# Reading a nanobody interface with a mycobacterial NlpC/P60 protein

The target is an NlpC/P60 domain-containing protein from *Mycobacterium*, and the sequence used here may cover just one domain of it.

Target sequence: MARIAVKAALTRLGRPYVWGPKGPNQFDCSGLVHWAYAQAGITLGPDTYTQIHQGAPVARGHVEAGDLIFPHAGHVMLAISPTECVEAQQSGVPVKISPMPASYVARRPA

The binder is a nanobody of 114 residues, starting from this sequence: QVQLVESGGGLVQAGGSLRLSCAASGSTANFLLMGWYRQAPGKQRELVAAIDSGGSIYYADSVKGRFTLSRDNAKNTVYLQMNSLKPEDTAVYYCNVVLEDSYWGQGTQVTVSS

Folding the sequences together gives this model.
Amino acid sequence: MARIAVKAALTRLGRPYVWGPKGPNQFDCSGLVHWAYAQAGITLGPDTYTQIHQGAPVARGHVEAGDLIFPHAGHVMLAISPTECVEAQQSGVPVKISPMPASYVARRPA
Amino acid sequence: QVQLVESGGGLVQAGGSLRLSCAASGSTANFLLMGWYRQAPGKQRELVAAIDSGGSIYYADSVKGRFTLSRDNAKNTVYLQMNSLKPEDTAVYYCNVVLEDSYWGQGTQVTVSS
């Protein structure tokens, strides 16, 4: 399930950030994650405040591809490895790969 | 470990007010999110109001202008002032604190009669 979501999210690199949309061609941060996991048959909540409660807590140092990474309550990224995430960061920044943030809360939806 | 103690729920007529309190025991100094969620029978748990570590407060659209979240840092307590209550506000209200793990209160019933 996680592998399918990660592959799906990576097909969206370069797509525009727009606040509100959940794909397939425009995303906000929670929308990218929602869309990616929908391709794996898992329905996540519509925003970060719901998504942060979906899945098991993941301790620092134990992040795997597919984990949801919350550097703060209003933002979510999708781990593609222990050291990198894919994200829809903000307006003006297309979907991109970013380093794992220094501080975060993590959840494993599947 | 954080323990959450909720109070203030009950039965109220439409148009009335209630104030919910949630006292946290243990350290919340590095919290990501503190606030209130609610769950009506047969529905998913939904955000009502929450405050992040930077002090920004977020409200569900359905409660904006009627509910006010506040926090007393000295008492490690969050409050939800609920005014102009409607029957559709009837739900179990849960206090939530997010650190590395998520912590939830036991829930307090709010029932709004017409």

The site on the target spans helical residues Tyr49, Ile52 and His53, strand residues Phe70, Val105 and Arg107, and loop residues Pro57 to Arg60 and Pro71 to Ala73. Numbering runs sequentially along each chain, without an antibody numbering scheme.

All structures and binding effects described here come from a prediction model, not from laboratory tests. Each candidate carries a mutation in the nanobody and is compared with the reference, the best design so far, which at first is the starting sequence.

## 1. What does Ser102→Leu do in CDR3?

The mutation is predicted to be severely damaging. In the reference, Ser102 hydrogen-bonds to the target's His53 and Arg107. Leucine is bulkier and has no hydroxyl to offer, and the model finds no reliable placement for this nanobody.

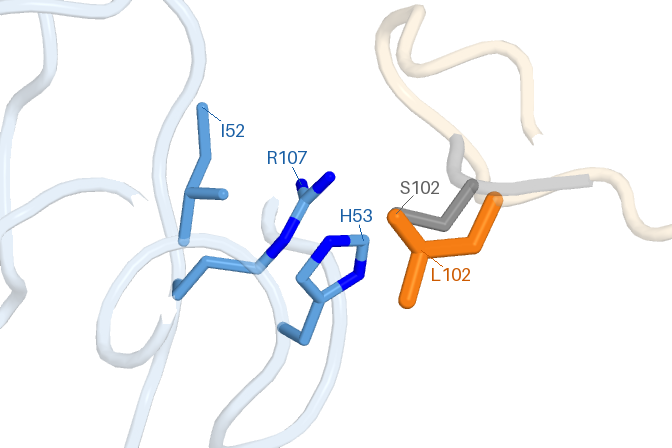
Ser102→Leu beside the target's Ile52, His53 and Arg107, with the old side chain gray, the new one orange and target residues blue. Each close-up shows one of several predicted models, with close polar atoms joined by dashes; a bond that most other predictions lack is treated as absent in the text.

## 2. How does Asn96→Phe fare?

This candidate is far less likely to bind, by the model. Asn96, in CDR3, forms a hydrogen bond with the target's His53. A phenyl ring cannot replace the amide in that role and needs more room, which may be why the predicted complex becomes uncertain.

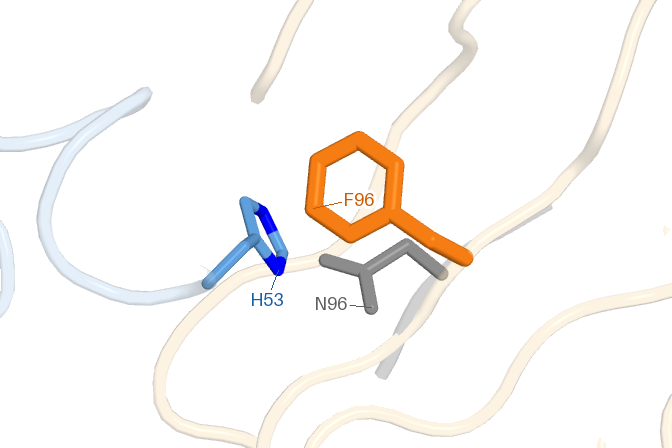
Asn96→Phe with the target's His53.

## 3. What happens with Ser102→Trp?

The prediction is heavy damage, with no dependable binding geometry. Tryptophan has a hydrogen-bond donor, but on a large, rigid ring that probably cannot reach the target's His53 and Arg107 as serine does.

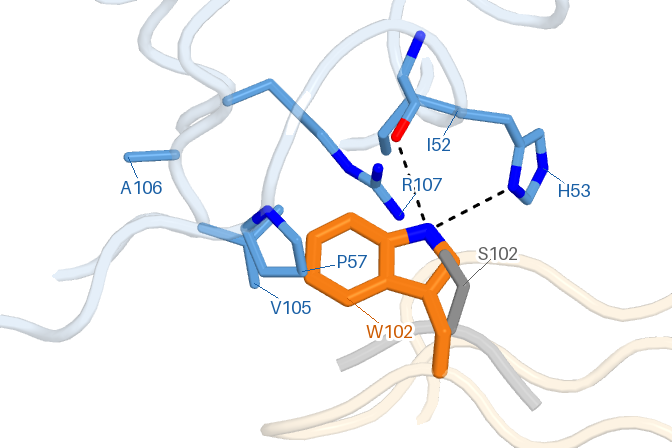
Ser102→Trp among target residues including His53, Val105 and Arg107.

## 4. What is the effect of Leu33→Asn in CDR1?

By the model, binding becomes less likely. Leu33 rests against the target's Tyr49 and Ala73, an aromatic ring and a methyl group. Asparagine is similar in size but polar, so it plausibly suits that surface less well, and its own contacts cannot be trusted.

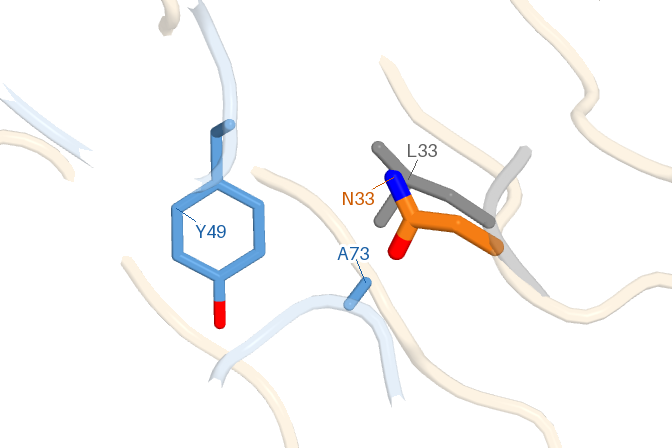
Leu33→Asn with the target's Tyr49 and Ala73.

## 5. How does the model judge Glu100→Tyr?

It is predicted to be tolerated, with little net change. This CDR3 position keeps its backbone hydrogen bond to the target's Arg107. Tyrosine adds hydrogen bonds to the backbone of target Val58 and Arg60, and lies against Val58, Ala59 and Val105.

Elsewhere, the nanobody's Val98 loses target Ile52, and its Ser102 loses the bond to Arg107. Gains and losses seem to cancel, and the reference keeps Glu100.

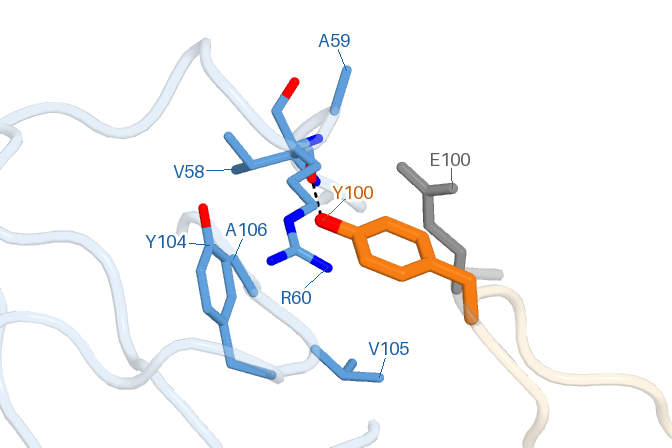
Glu100→Tyr near target residues including Val58, Ala59, Arg60 and Val105.

## 6. What comes of Ser102→Phe?

Binding is much less likely, by the model, which cannot settle on an arrangement. Phenylalanine adds bulk while removing the hydroxyl suited to the target's His53 and Arg107, and either change could be responsible.

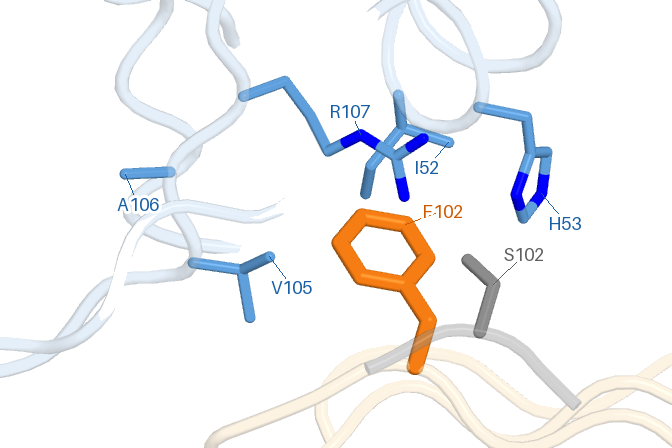
Ser102→Phe near target residues including Ile52, His53 and Arg107.

## 7. What does Asp52→Leu do in CDR2?

The mutation is predicted to be roughly neutral. Asp52 only grazes the target's Ala73, and leucine brushes Tyr49 as well, while the nanobody's Ser102 loses its bond to target Arg107. The acidic group appears dispensable, but leucine brings no benefit and is not carried forward.

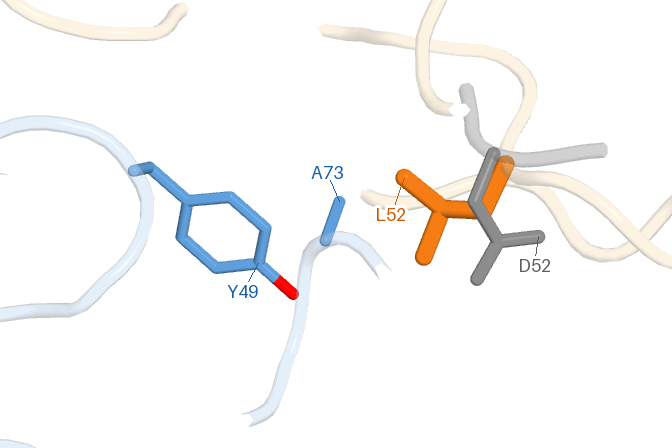
Asp52→Leu with the target's Tyr49 and Ala73.

## 8. How does Leu99→Ile turn out?

This CDR3 mutation is predicted to be damaging, and the nanobody's position becomes uncertain. Leu99 makes only glancing contact with the target's Val105 and Arg107, so contacts explain little. Isoleucine branches closer to the backbone, which might disturb the loop.

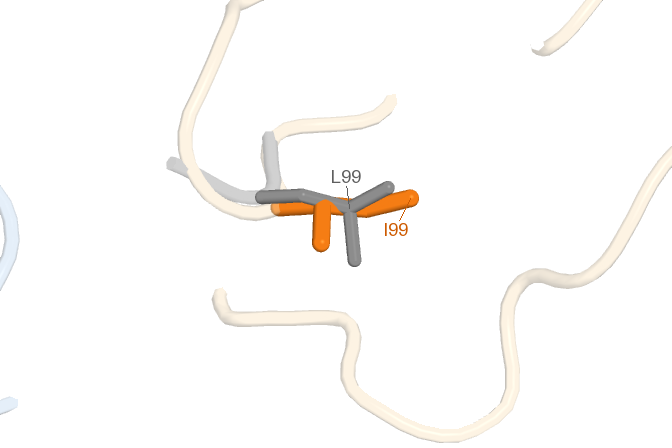
Leu99→Ile, with no target residue close enough to be drawn.

## 9. What is predicted for Leu33→Lys?

A large drop in the likelihood of binding is predicted, and no convincing complex emerges. Lysine brings a charge to where leucine meets the target's Tyr49 and Ala73. Shielding that charge from water would probably be costly.

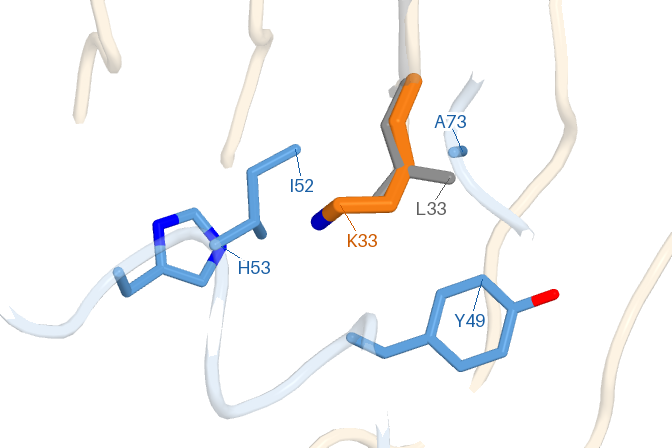
Leu33→Lys, laid onto the earlier design's pose, with the target's Tyr49, Ile52, His53 and Ala73.

## 10. How does Ser102→Tyr compare?

It is predicted to be strongly damaging, with the docking left unresolved. Tyrosine has a hydroxyl, as serine does, but holds it much farther from the backbone. Bonding to the target's His53 and Arg107 seems to depend on reach as well as chemistry.

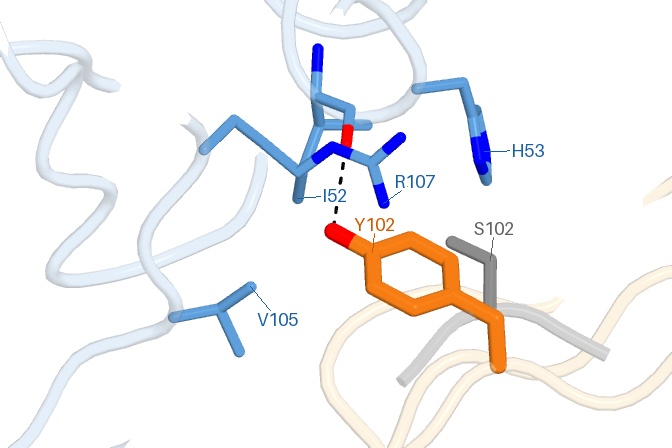
Ser102→Tyr with the target's Ile52, His53, Val105 and Arg107.

## 11. What follows from Ser102→Arg?

This nanobody is far less likely to bind, by the model, and has no credible placement. Arginine would put a positive charge near the target's Arg107, serine's partner. Since the uncharged replacements also do badly, excess size is the simpler shared explanation.

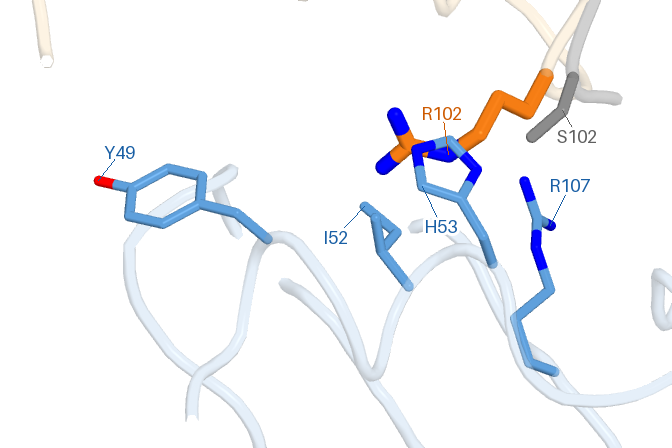
Ser102→Arg, laid onto the earlier design's pose, with the target's Tyr49, Ile52, His53 and Arg107.

## 12. What does Leu99→Val change?

The model rates binding as less likely and is unsure how the partners meet. Leucine's light touch on target Val105 and Arg107 is little to lose. Valine shares isoleucine's branching at the beta carbon, which again hints at an effect on loop shape.

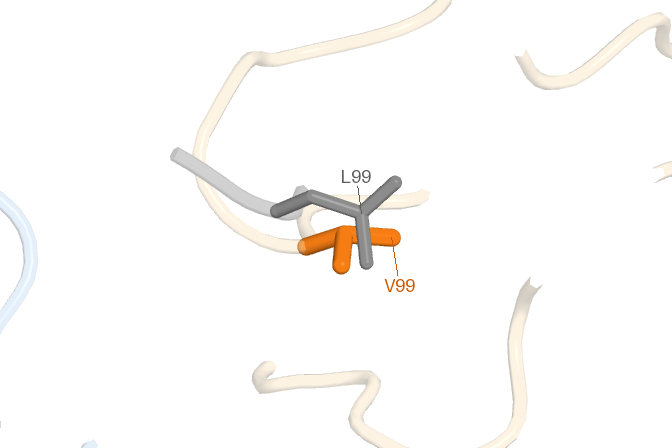
Leu99→Val, with no target residue near enough to show.

## 13. Where does Leu99→Glu leave the design?

Glutamate is predicted to be tolerated, leaving the design about level. It skims the target's Val105 and Arg107 just as leucine does. Neither side chain is beta-branched, so shape may matter more here than hydrophobicity. The reference retains Leu99.

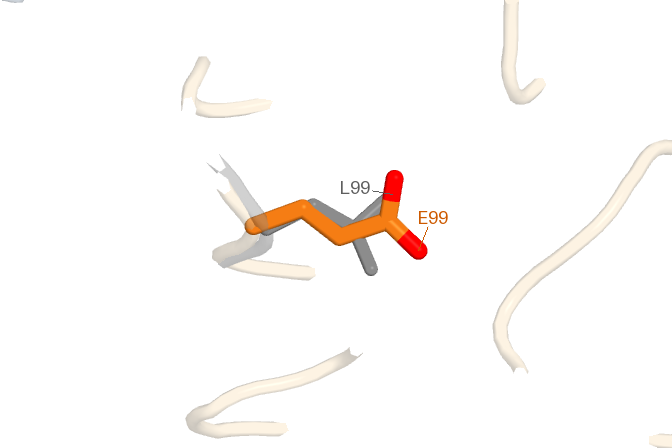
Leu99→Glu, with no target residue within drawing range.

## 14. How does Glu100→Leu perform?

The mutation is predicted to be damaging and gives no trustworthy complex. Glu100 bonds to the target's Arg107 through its backbone, which leucine could also do in principle. Glutamate and the tolerated tyrosine both have polar tips, so a polar group may be useful near the target's Val58 to Arg60 loop.

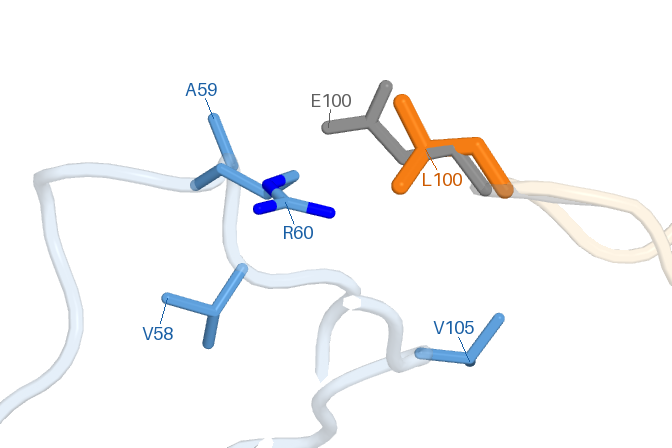
Glu100→Leu with the target's Val58, Ala59, Arg60 and Val105.

## 15. What does Gly54→Arg do in CDR2?

This candidate is more likely to bind, by the model. Gly54 has no consistent contact with the target, whereas arginine reaches the target's His72 and lies against it. A long side chain with a flat end can plausibly cover a histidine ring while keeping its charge near water. Arg54 joins the reference.

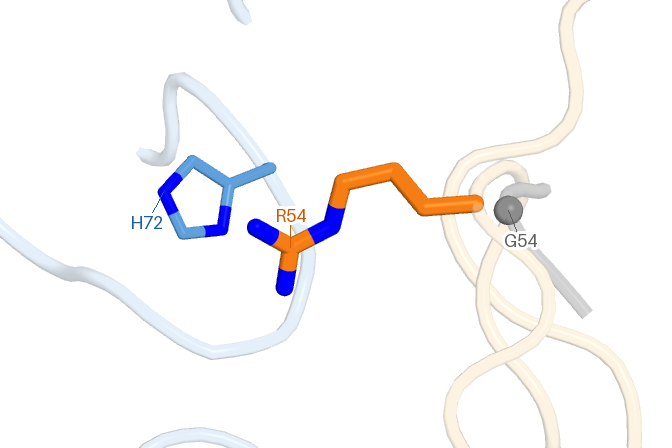
Gly54→Arg with the target's His72.

## 16. What is the outcome of Leu33→Glu?

Severe damage is predicted relative to the Arg54 reference, and the binding geometry becomes unreliable. Leucine's nonpolar contact with target Tyr49 and Ala73 gives way to an acidic group. Both charges fare very poorly here and asparagine poorly, suggesting a need for a hydrophobic side chain.

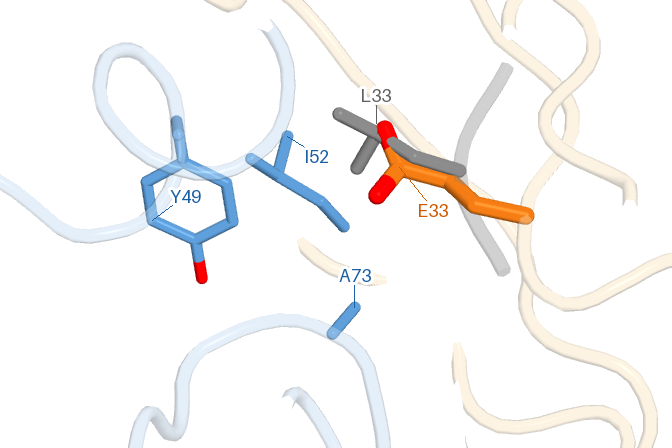
Leu33→Glu with the target's Tyr49, Ile52 and Ala73.

## 17. How does Asp52→Gly play out?

It is predicted to be advantageous. Glycine, like aspartate, hardly meets the target's Ala73, but CDR1's contacts shift. The nanobody's Leu32 gains the target's Phe70, while both Leu32 and Leu33 lose Ala73.

Since leucine at position 52 is merely neutral, extra room or flexibility is a likelier cause than removal of the charge alone. The reference now carries Gly52 and Arg54.

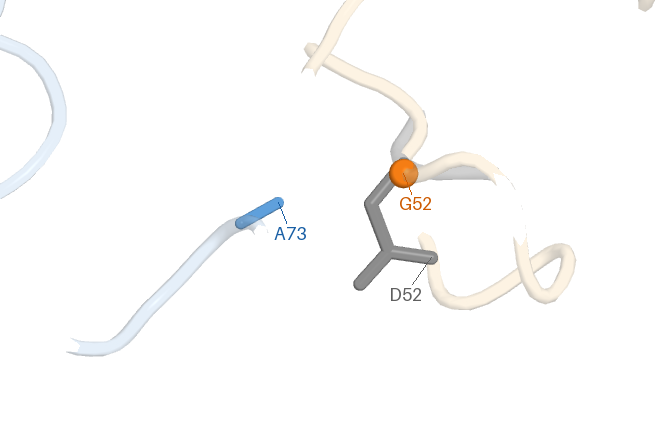
Asp52→Gly with the target's Ala73.

## 18. What does the model make of Tyr58→Lys?

Binding becomes more likely, by the model. This CDR2 position leans on the target's Tyr49 both before and after the mutation. Lysine's hydrocarbon stem can lie along an aromatic ring, but the unchanged partner does not explain the gain. Lys58 is carried forward.

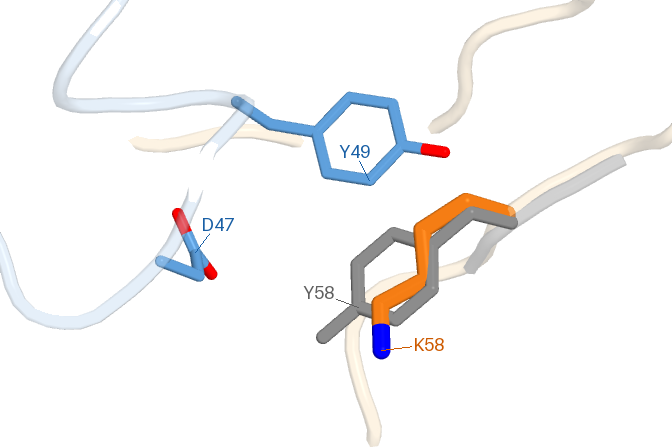
Tyr58→Lys with the target's Asp47 and Tyr49.

## The resulting nanobody

The best design overall combines Asp52→Gly + Gly54→Arg + Tyr58→Lys, all in CDR2. By the model, it is far more likely to bind than the starting design, and its interface is predicted with confidence.

Final sequence: QVQLVESGGGLVQAGGSLRLSCAASGSTANFLLMGWYRQAPGKQRELVAAIGSRGSIKYADSVKGRFTLSRDNAKNTVYLQMNSLKPEDTAVYYCNVVLEDSYWGQGTQVTVSS

In this complex, the nanobody's Ala50 also meets target Tyr49, and its Glu100 touches target Ala59 and hydrogen-bonds to the Arg60 backbone. Arg54's contact with His72 is no longer among the main interactions, so its role is less certain.

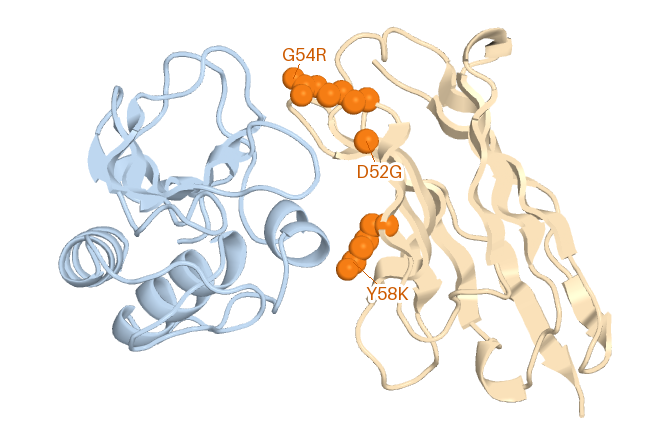
The whole final complex, with the target pale blue, the nanobody pale orange and side chains that differ from the start as orange spheres.

## What this target wants from a binder

The predictions favor a precise polar center. The target's His53 hydrogen-bonds with the nanobody's Tyr37, Asn96 and Ser102 and rests against its Trp104, while target Arg107 bonds to Ser102 and the backbone of position 100. Compact polar side chains appear to suit positions 96 and 102, and a polar tip suits position 100.

Around that center, they favor nonpolar contact. The nanobody's Leu33, Leu47, Ala50 and Lys58 gather around target Tyr49, its Leu32 covers target Ile52, Phe70, His72 and Val105, and its Val98 adds to the contact with Ile52. Of these, only positions 33 and 58 are tested. In CDR2, the model prefers glycine at 52 and long, basic side chains at 54 and 58.

The changes it disfavors in the nanobody are larger side chains at 102, phenylalanine at 96, polar or charged residues at 33, beta-branching at 99 and leucine at 100.